# Side-chain chemistry of a minibinder for an RpiR-type helix-turn-helix domain

The site on this target, an HTH rpiR-type domain-containing protein from Ramlibacter, poses a mixed chemical problem. A small nonpolar patch lies among exposed backbone groups, hydroxyls and arginines, so a binder must cover hydrocarbon while compensating polar groups for the water they lose.

The target sequence is: MLDRIRSMGPRLPPAERRVGELALKDPAAFSRWPVSEIAKRSGVSTPTVVRFCRSLGYDGLTDLKERLARMTSTEPPHGR

The starting minibinder, of 67 residues, is: SNLFIPKKIENEIISKLRVFKKEFKPSEDELLDKGIILFMDLTGYDDGDDEKDMQVVKSIKNIIKKV

Predicted complex (target, then binder):
Amino acid sequence: MLDRIRSMGPRLPPAERRVGELALKDPAAFSRWPVSEIAKRSGVSTPTVVRFCRSLGYDGLTDLKERLARMTSTEPPHGR
Amino acid sequence: SNLFIPKKIENEIISKLRVFKKEFKPSEDELLDKGIILFMDLTGYDDGDDEKDMQVVKSIKNIIKKV
């Protein structure tokens, strides 16, 4: 996740870059925050947080967090 | 400047959110995340300014009340 944010960050629209900056500043908190908290702290709309996740190749924040969990686990994936 | 969601699209979002709620017992924020995704997928909405985004969130929150 963080490596993808670093590599894609310069190519993101300005508002989505603000979300990426927050993720790099406090990755542990970012992975625990709900979508509304990330939006508030980034100064962006909730749809912008969803766009950020989709720009990175995830369906939304829930998907991003689930895929991160799968990358640290050998369990089979399941849908959401 | 009110956002209009066609009734067919609203009903499809309600239906899919009800399935999602039954399967995963999501938090309110997870419902909002999913509702926004469904709206974007069904309408092609990708290009909102802050005002339109706020109206989308308000509309999705109203839909979630019906779920």

Nothing here is measured; all structures and outcomes are predictions. Initially, the binder's second helix crosses the target's Thr46, Pro47 and Val50, while the following loop and third helix reach the target's Ser45, Pro47 and Arg51. Each step mutates the best design so far.

## The second helix and its neighbors

Introduced into the binder, Ile36Thr and Met40Gln compromise predicted affinity. Both lie mid-helix. Threonine keeps the target's Pro47 and Val50 but loses Thr46, while glutamine exchanges methionine's packing for hydrogen bonds to the target's Pro47 backbone and Arg54. These bonds seem a poor substitute for nonpolar cover.

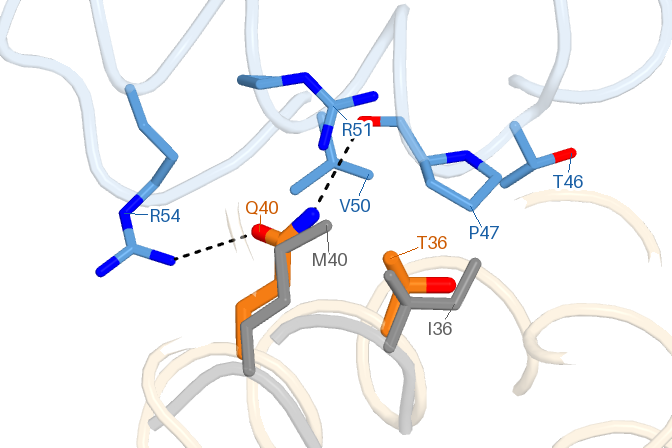
Ile36Thr and Met40Gln beside target Pro47, Val50 and Arg54, with old side chains gray, new ones orange and target residues blue. Only one of the repeated predictions is pictured each time, with dashes for its possible hydrogen bonds; the description keeps to bonds found in a majority of the models.

For Asp33His with Ile37Arg, the computed binding verdict is unfavorable. Histidine retains the hydrogen bond to the target's Leu61 backbone but loses those to Thr62. Arginine bonds to the backbone of the target's Asp59, which isoleucine lay against, yet brings positive charge near the target's Arg54, a plausible source of repulsion.

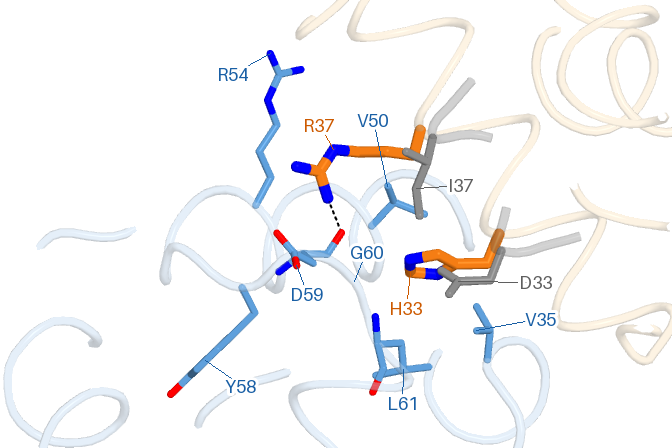
Asp33His and Ile37Arg near target Arg54, Asp59 and Leu61.

Asp46Ser in the loop and Asp53Pro in the third helix are expected to lower affinity sharply. The variant cannot be placed reliably. Proline removes aspartate's means of bonding to the target's Ser45 and Arg51 and may distort the helix, although the loop mutation, where the backbone previously bonded to Arg51, could also contribute.

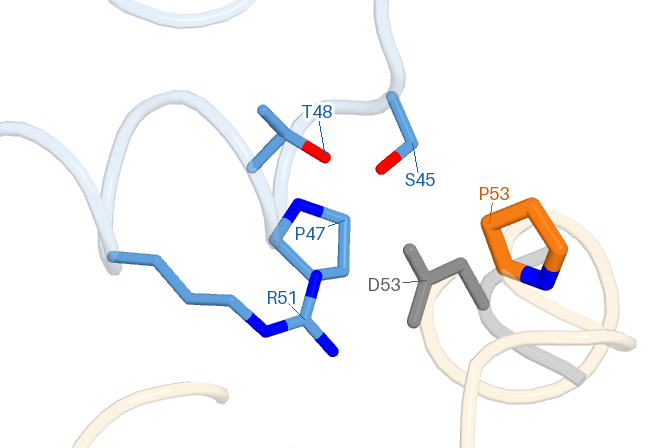
Asp53Pro, overlaid on the earlier pose, near target Ser45 and Arg51.

Relative to the best design so far, Leu32Asn with Asp41Leu lowers predicted affinity. Asparagine gives up leucine's contact with the target's Thr46, and the binder's new Leu41 only grazes the target's Arg54, formerly a salt-bridge partner. Each exchange of polarity thus removes an interaction.

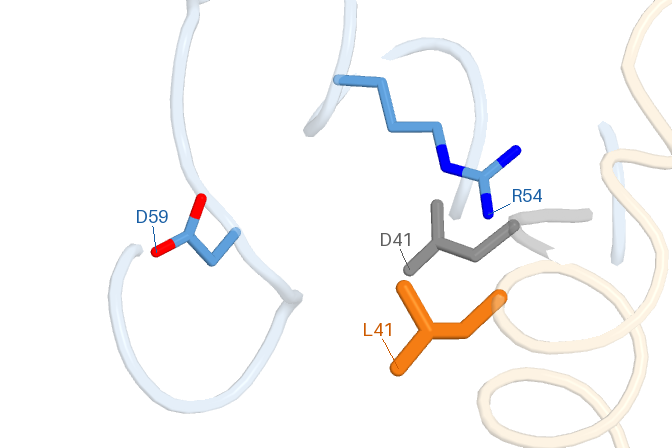
Asp41Leu near target Arg54 and Asp59.

Introducing Leu32Tyr and Ile37Leu severely compromises modelled affinity. Tyrosine adds a hydrogen bond to the target's Thr46, and position 37 shifts from the target's Asp59 and Gly60 to Val50. The binder's Asp29 and Asp33 lose hydrogen bonds to the target's Ser36 and Thr62 backbone, respectively, suggesting a less well seated helix.

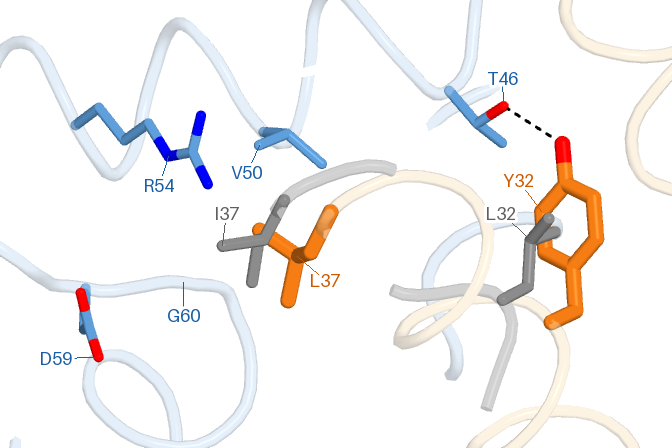
Leu32Tyr and Ile37Leu near target Thr46, Val50 and Asp59.

For Asp33Glu with Asp41Asn, the predicted verdict is favorable, and both are carried forward. Glutamate preserves aspartate's hydrogen bonds to the target's Leu61 and Thr62, perhaps reaching them more comfortably. Asparagine replaces the salt bridge to the target's Arg54 with a hydrogen bond and removes a negative charge near its Asp59. Either mutation could supply the gain.

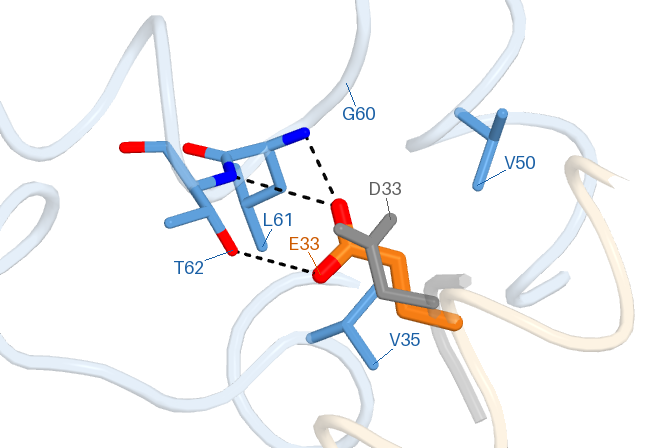
Asp33Glu near target Leu61 and Thr62.

Glu33Phe and Ile36Leu are expected to lower affinity greatly. Leucine meets the same target residues as isoleucine. Phenylalanine lies against a broad surface including the target's Val35, Val49 and Cys53, but cannot reproduce glutamate's hydrogen bonds to Leu61 and Thr62, probably leaving those polar groups poorly satisfied.

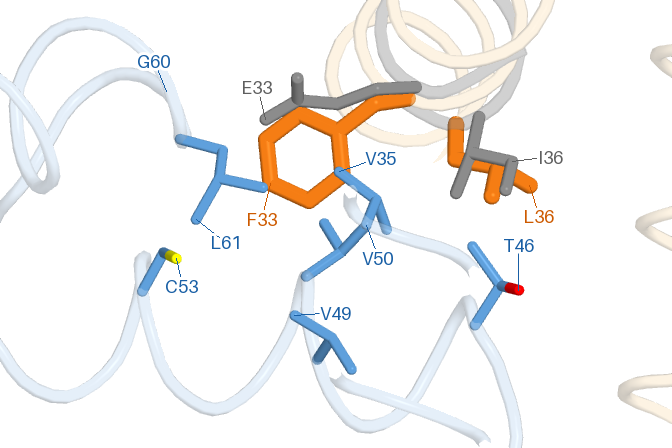
Glu33Phe and Ile36Leu among target Val35, Thr46, Val50 and Leu61.

## The flanks of the central patch

Against the best design so far, Asp29Ile with Asp53Ser lowers computed affinity steeply, and no dependable binding geometry emerges. The binder's Asp29, early in the second helix, had accepted hydrogen bonds from the target's Val35 and Ser36 backbone, as carboxylates often do at the start of a helix. Isoleucine cannot do this, and serine forfeits the salt bridge to the target's Arg51.

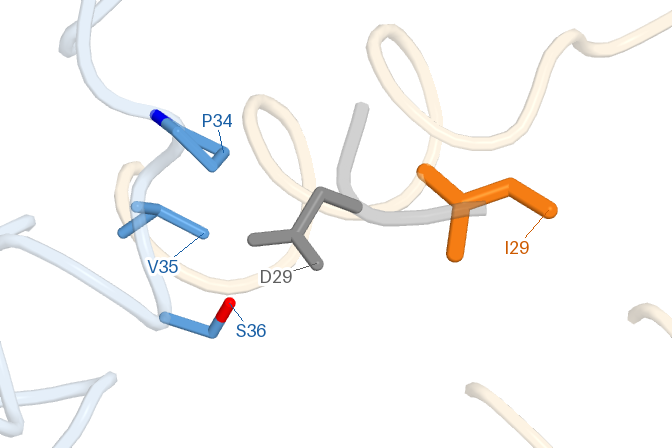
Asp29Ile, overlaid on the earlier pose, near target Pro34, Val35 and Ser36.

Placed in the binder, Ile36Trp and Asp53His badly compromise predicted affinity. The arrangement of the complex is uncertain. Tryptophan may be too bulky for isoleucine's place against the target's Thr46, Pro47 and Val50, while histidine removes the negative charge facing its Arg51.

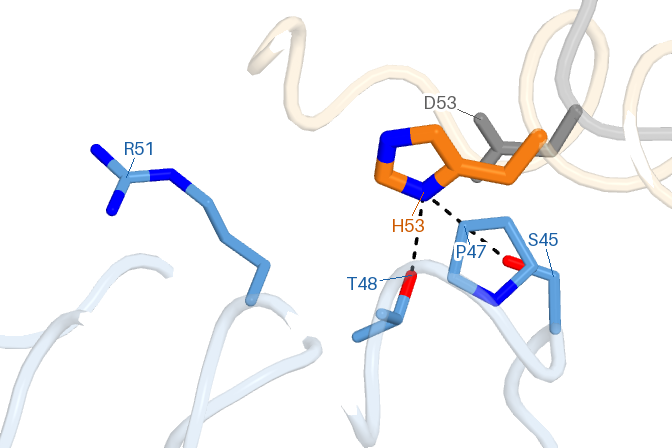
Asp53His near target Ser45, Pro47 and Arg51.

For Gly48Lys with Met54Lys, the modelled verdict is neutral, and neither is kept. The loop lysine rests against the target's Pro13 and Arg51, where glycine had only skimmed the arginine. In the third helix, neither residue at position 54 engages the target consistently.

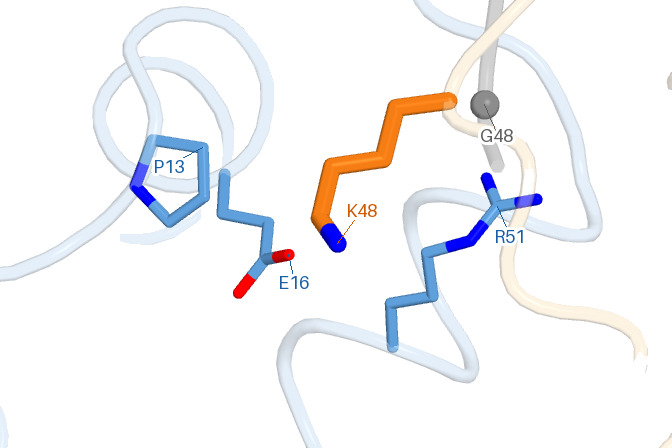
Gly48Lys near target Pro13, Glu16 and Arg51.

Asp29Glu and Asn41Asp are expected to leave affinity essentially intact, and are not retained. Glutamate keeps the hydrogen bonds to the target's Ser36 but loses Val35, while aspartate restores the salt bridge to its Arg54. The effects may be small or may offset each other.

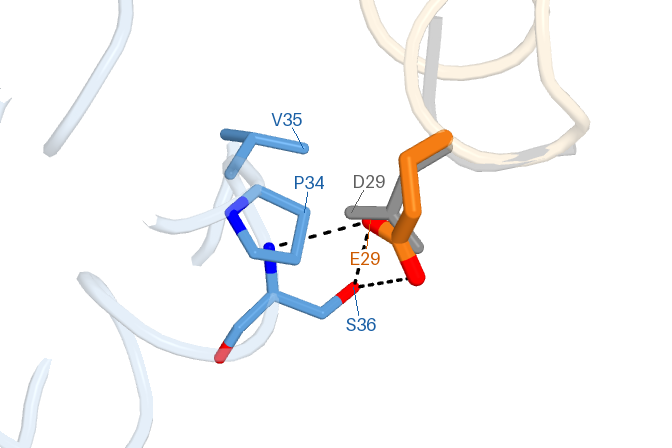
Asp29Glu near target Pro34, Val35 and Ser36.

Compared with the best design so far, Asn41Asp with Gly48Pro holds predicted affinity near baseline, and the pair is set aside. Aspartate regains the salt bridge to the target's Arg54 but sits near its Asp59, so attraction and repulsion may cancel. Proline, like glycine, scarcely reaches the target's Arg51.

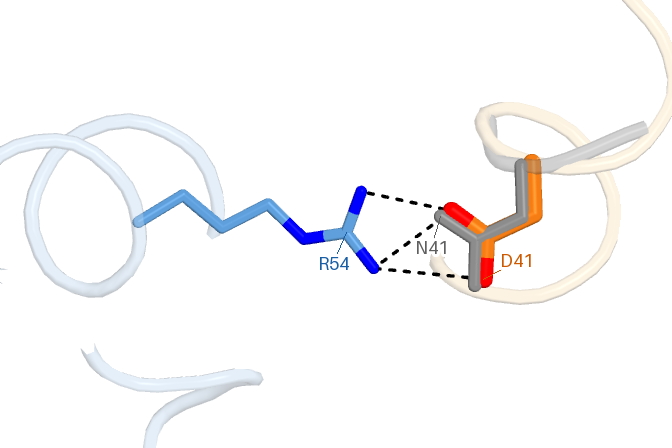
Asn41Asp beside target Arg54.

## The surface around the target's Pro47

Introduced into the third helix, Asp53Ser and Val57Tyr improve predicted affinity, and both are carried forward. Serine relinquishes the hydrogen bond to the target's Ser45 and the salt bridge to its Arg51. Tyrosine succeeds valine against the target's Pro47, and aromatic rings generally pair well with proline. Elsewhere, the binder's Leu32, Ile37 and Asp50 gain contact with the target's Thr46, Asp59 and Ala15, respectively. Better overall seating may outweigh the lost bonds, though neither mutation is isolated.

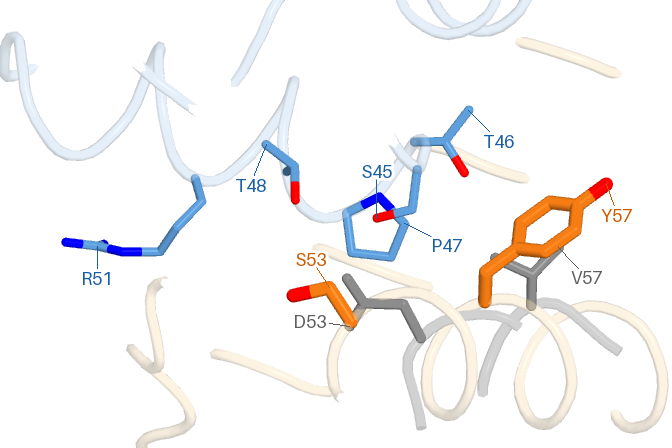
Asp53Ser and Val57Tyr near target Ser45, Pro47 and Arg51.

Phe24Leu and Met40Lys are expected to weaken binding greatly, and yield no trustworthy pose. Methionine had covered the target's Pro47, Val50, Arg51 and Arg54, where lysine's positive charge would probably be unwelcome. The binder's Phe24, in the first helix, has no persistent target contact, so any effect there is likely indirect.

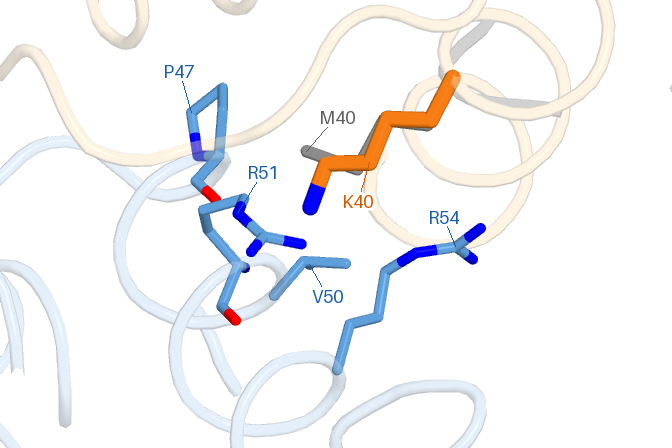
Met40Lys, overlaid on the earlier pose, near target Val50, Arg51 and Arg54.

With the best design so far as the baseline, Asp29Glu and Ile36Met sharply lower computed affinity, leaving the binder's placement unresolved. Glutamate at position 29 was tolerated in an earlier combination, which casts suspicion on methionine, a flexible replacement for the branched isoleucine against the target's Thr46, Pro47 and Val50. The changed background makes this inference tentative.

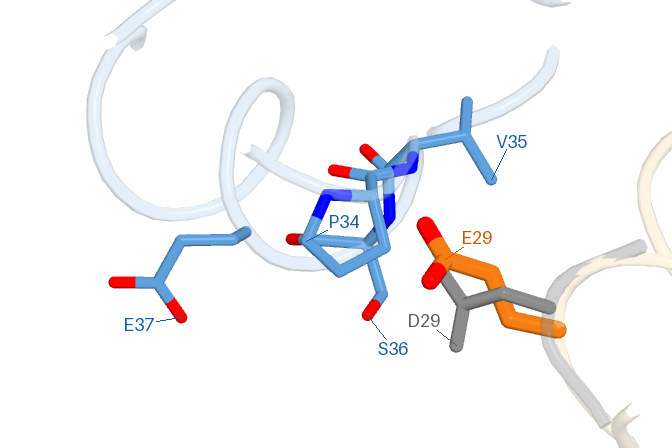
Asp29Glu, overlaid on the earlier pose, near target Val35, Ser36 and Glu37.

## The connecting loop and surrounding helices

Together, Phe24Lys and Gly48Pro give improved modelled affinity, and both are kept. Position 24 still makes no lasting target contact. Proline now rests against the target's Pro13 and Arg51, whereas glycine merely brushed Pro13 and Glu16, and the binder's Ser53 settles against the target's Pro47. A stiffer loop may help, but the same proline brought no gain alongside Asn41Asp, so the lysine or the background may matter.

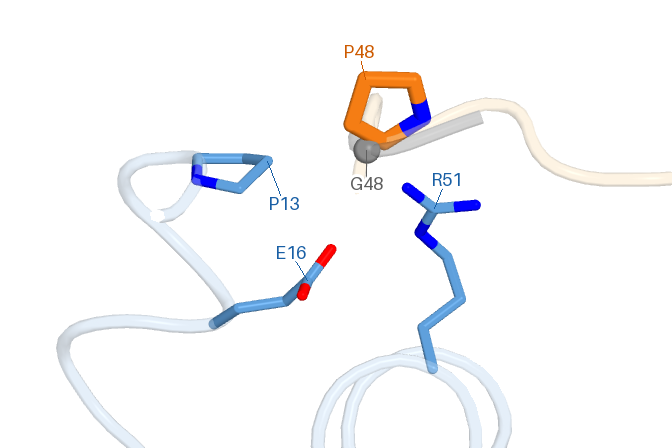
Gly48Pro near target Pro13, Glu16 and Arg51.

For Ile37Ala with Ser53Asp, the predicted verdict is strongly unfavorable. Aspartate recovers the salt bridge to the target's Arg51 and bonds to its Thr48, but alanine hardly reaches isoleucine's target partner, Asp59. The binder's Met40 loses the target's Val50, and the binder's Asp50 loses the target's Ala15 and Val44. The added polar bonds apparently cannot repay the lost packing.

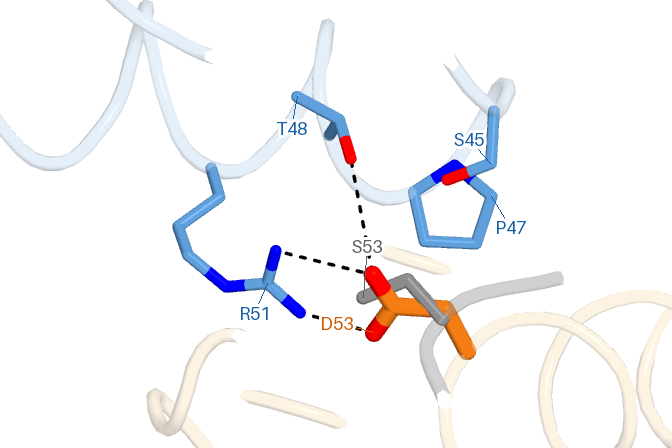
Ser53Asp near target Pro47, Thr48 and Arg51.

Asp47Trp and Met54Leu are expected to lower affinity severely. The loop aspartate had little target contact, whereas tryptophan meets the target's Pro47 and bonds through its backbone to Arg51. However, leucine loses methionine's contact with the target's Ser45, the binder's Leu32 leaves the target's Thr46, and the binder's Met40 leaves the target's Pro47 and Val50. The large ring may displace the central packing.

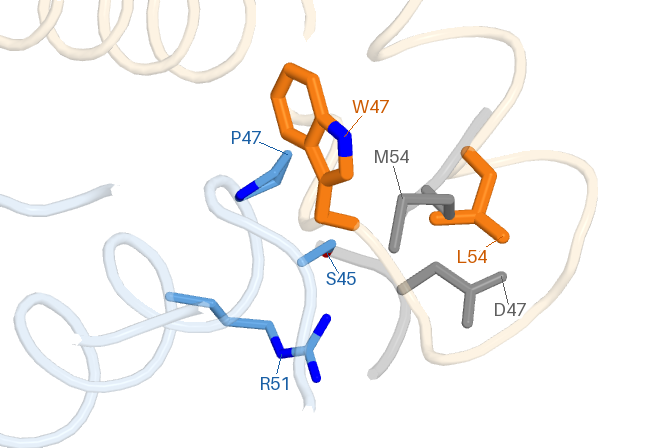
Asp47Trp and Met54Leu near target Ser45, Pro47 and Arg51.

## The interface as a whole

The best design overall carries Phe24Lys, Asp33Glu, Asp41Asn, Gly48Pro, Asp53Ser and Val57Tyr, and is predicted to bind far better than the starting design.

Its sequence is: SNLFIPKKIENEIISKLRVFKKEKKPSEDELLEKGIILFMNLTGYDDPDDEKSMQVYKSIKNIIKKV

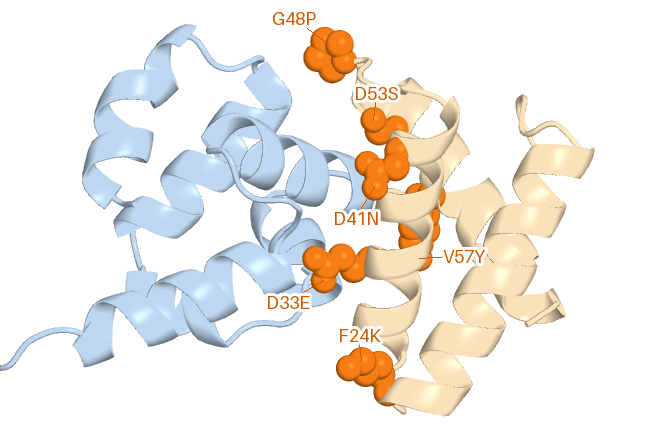
The final complex, with the target pale blue, the binder pale orange and side chains that differ from the start as orange spheres.

The predictions favor a second helix that combines polar anchors with a nonpolar center. The binder's Asp29 accepts hydrogen bonds from the target's Val35 and Ser36, and its Glu33 from the target's Leu61 and Thr62. The binder's Leu32, Ile36 and Met40 cover the target's Thr46, Pro47 and Val50, with binder Ile37 against target Asp59. At binder position 41, either asparagine or aspartate suits the target's Arg54.

Beyond this helix, the favored binder has proline at loop position 48, and serine at 53 paired with tyrosine at 57 around the target's Pro47. Its Asp50, never mutated, bonds to the target's Ser45 and Thr48.

The predictions disfavor removing the carboxylates at binder positions 29 and 33, reshaping the isoleucines at 36 and 37, putting polar or positive groups in the nonpolar center, and gaining peripheral contacts at the expense of central packing. Because the mutations come in pairs, each preference at a single position remains an inference.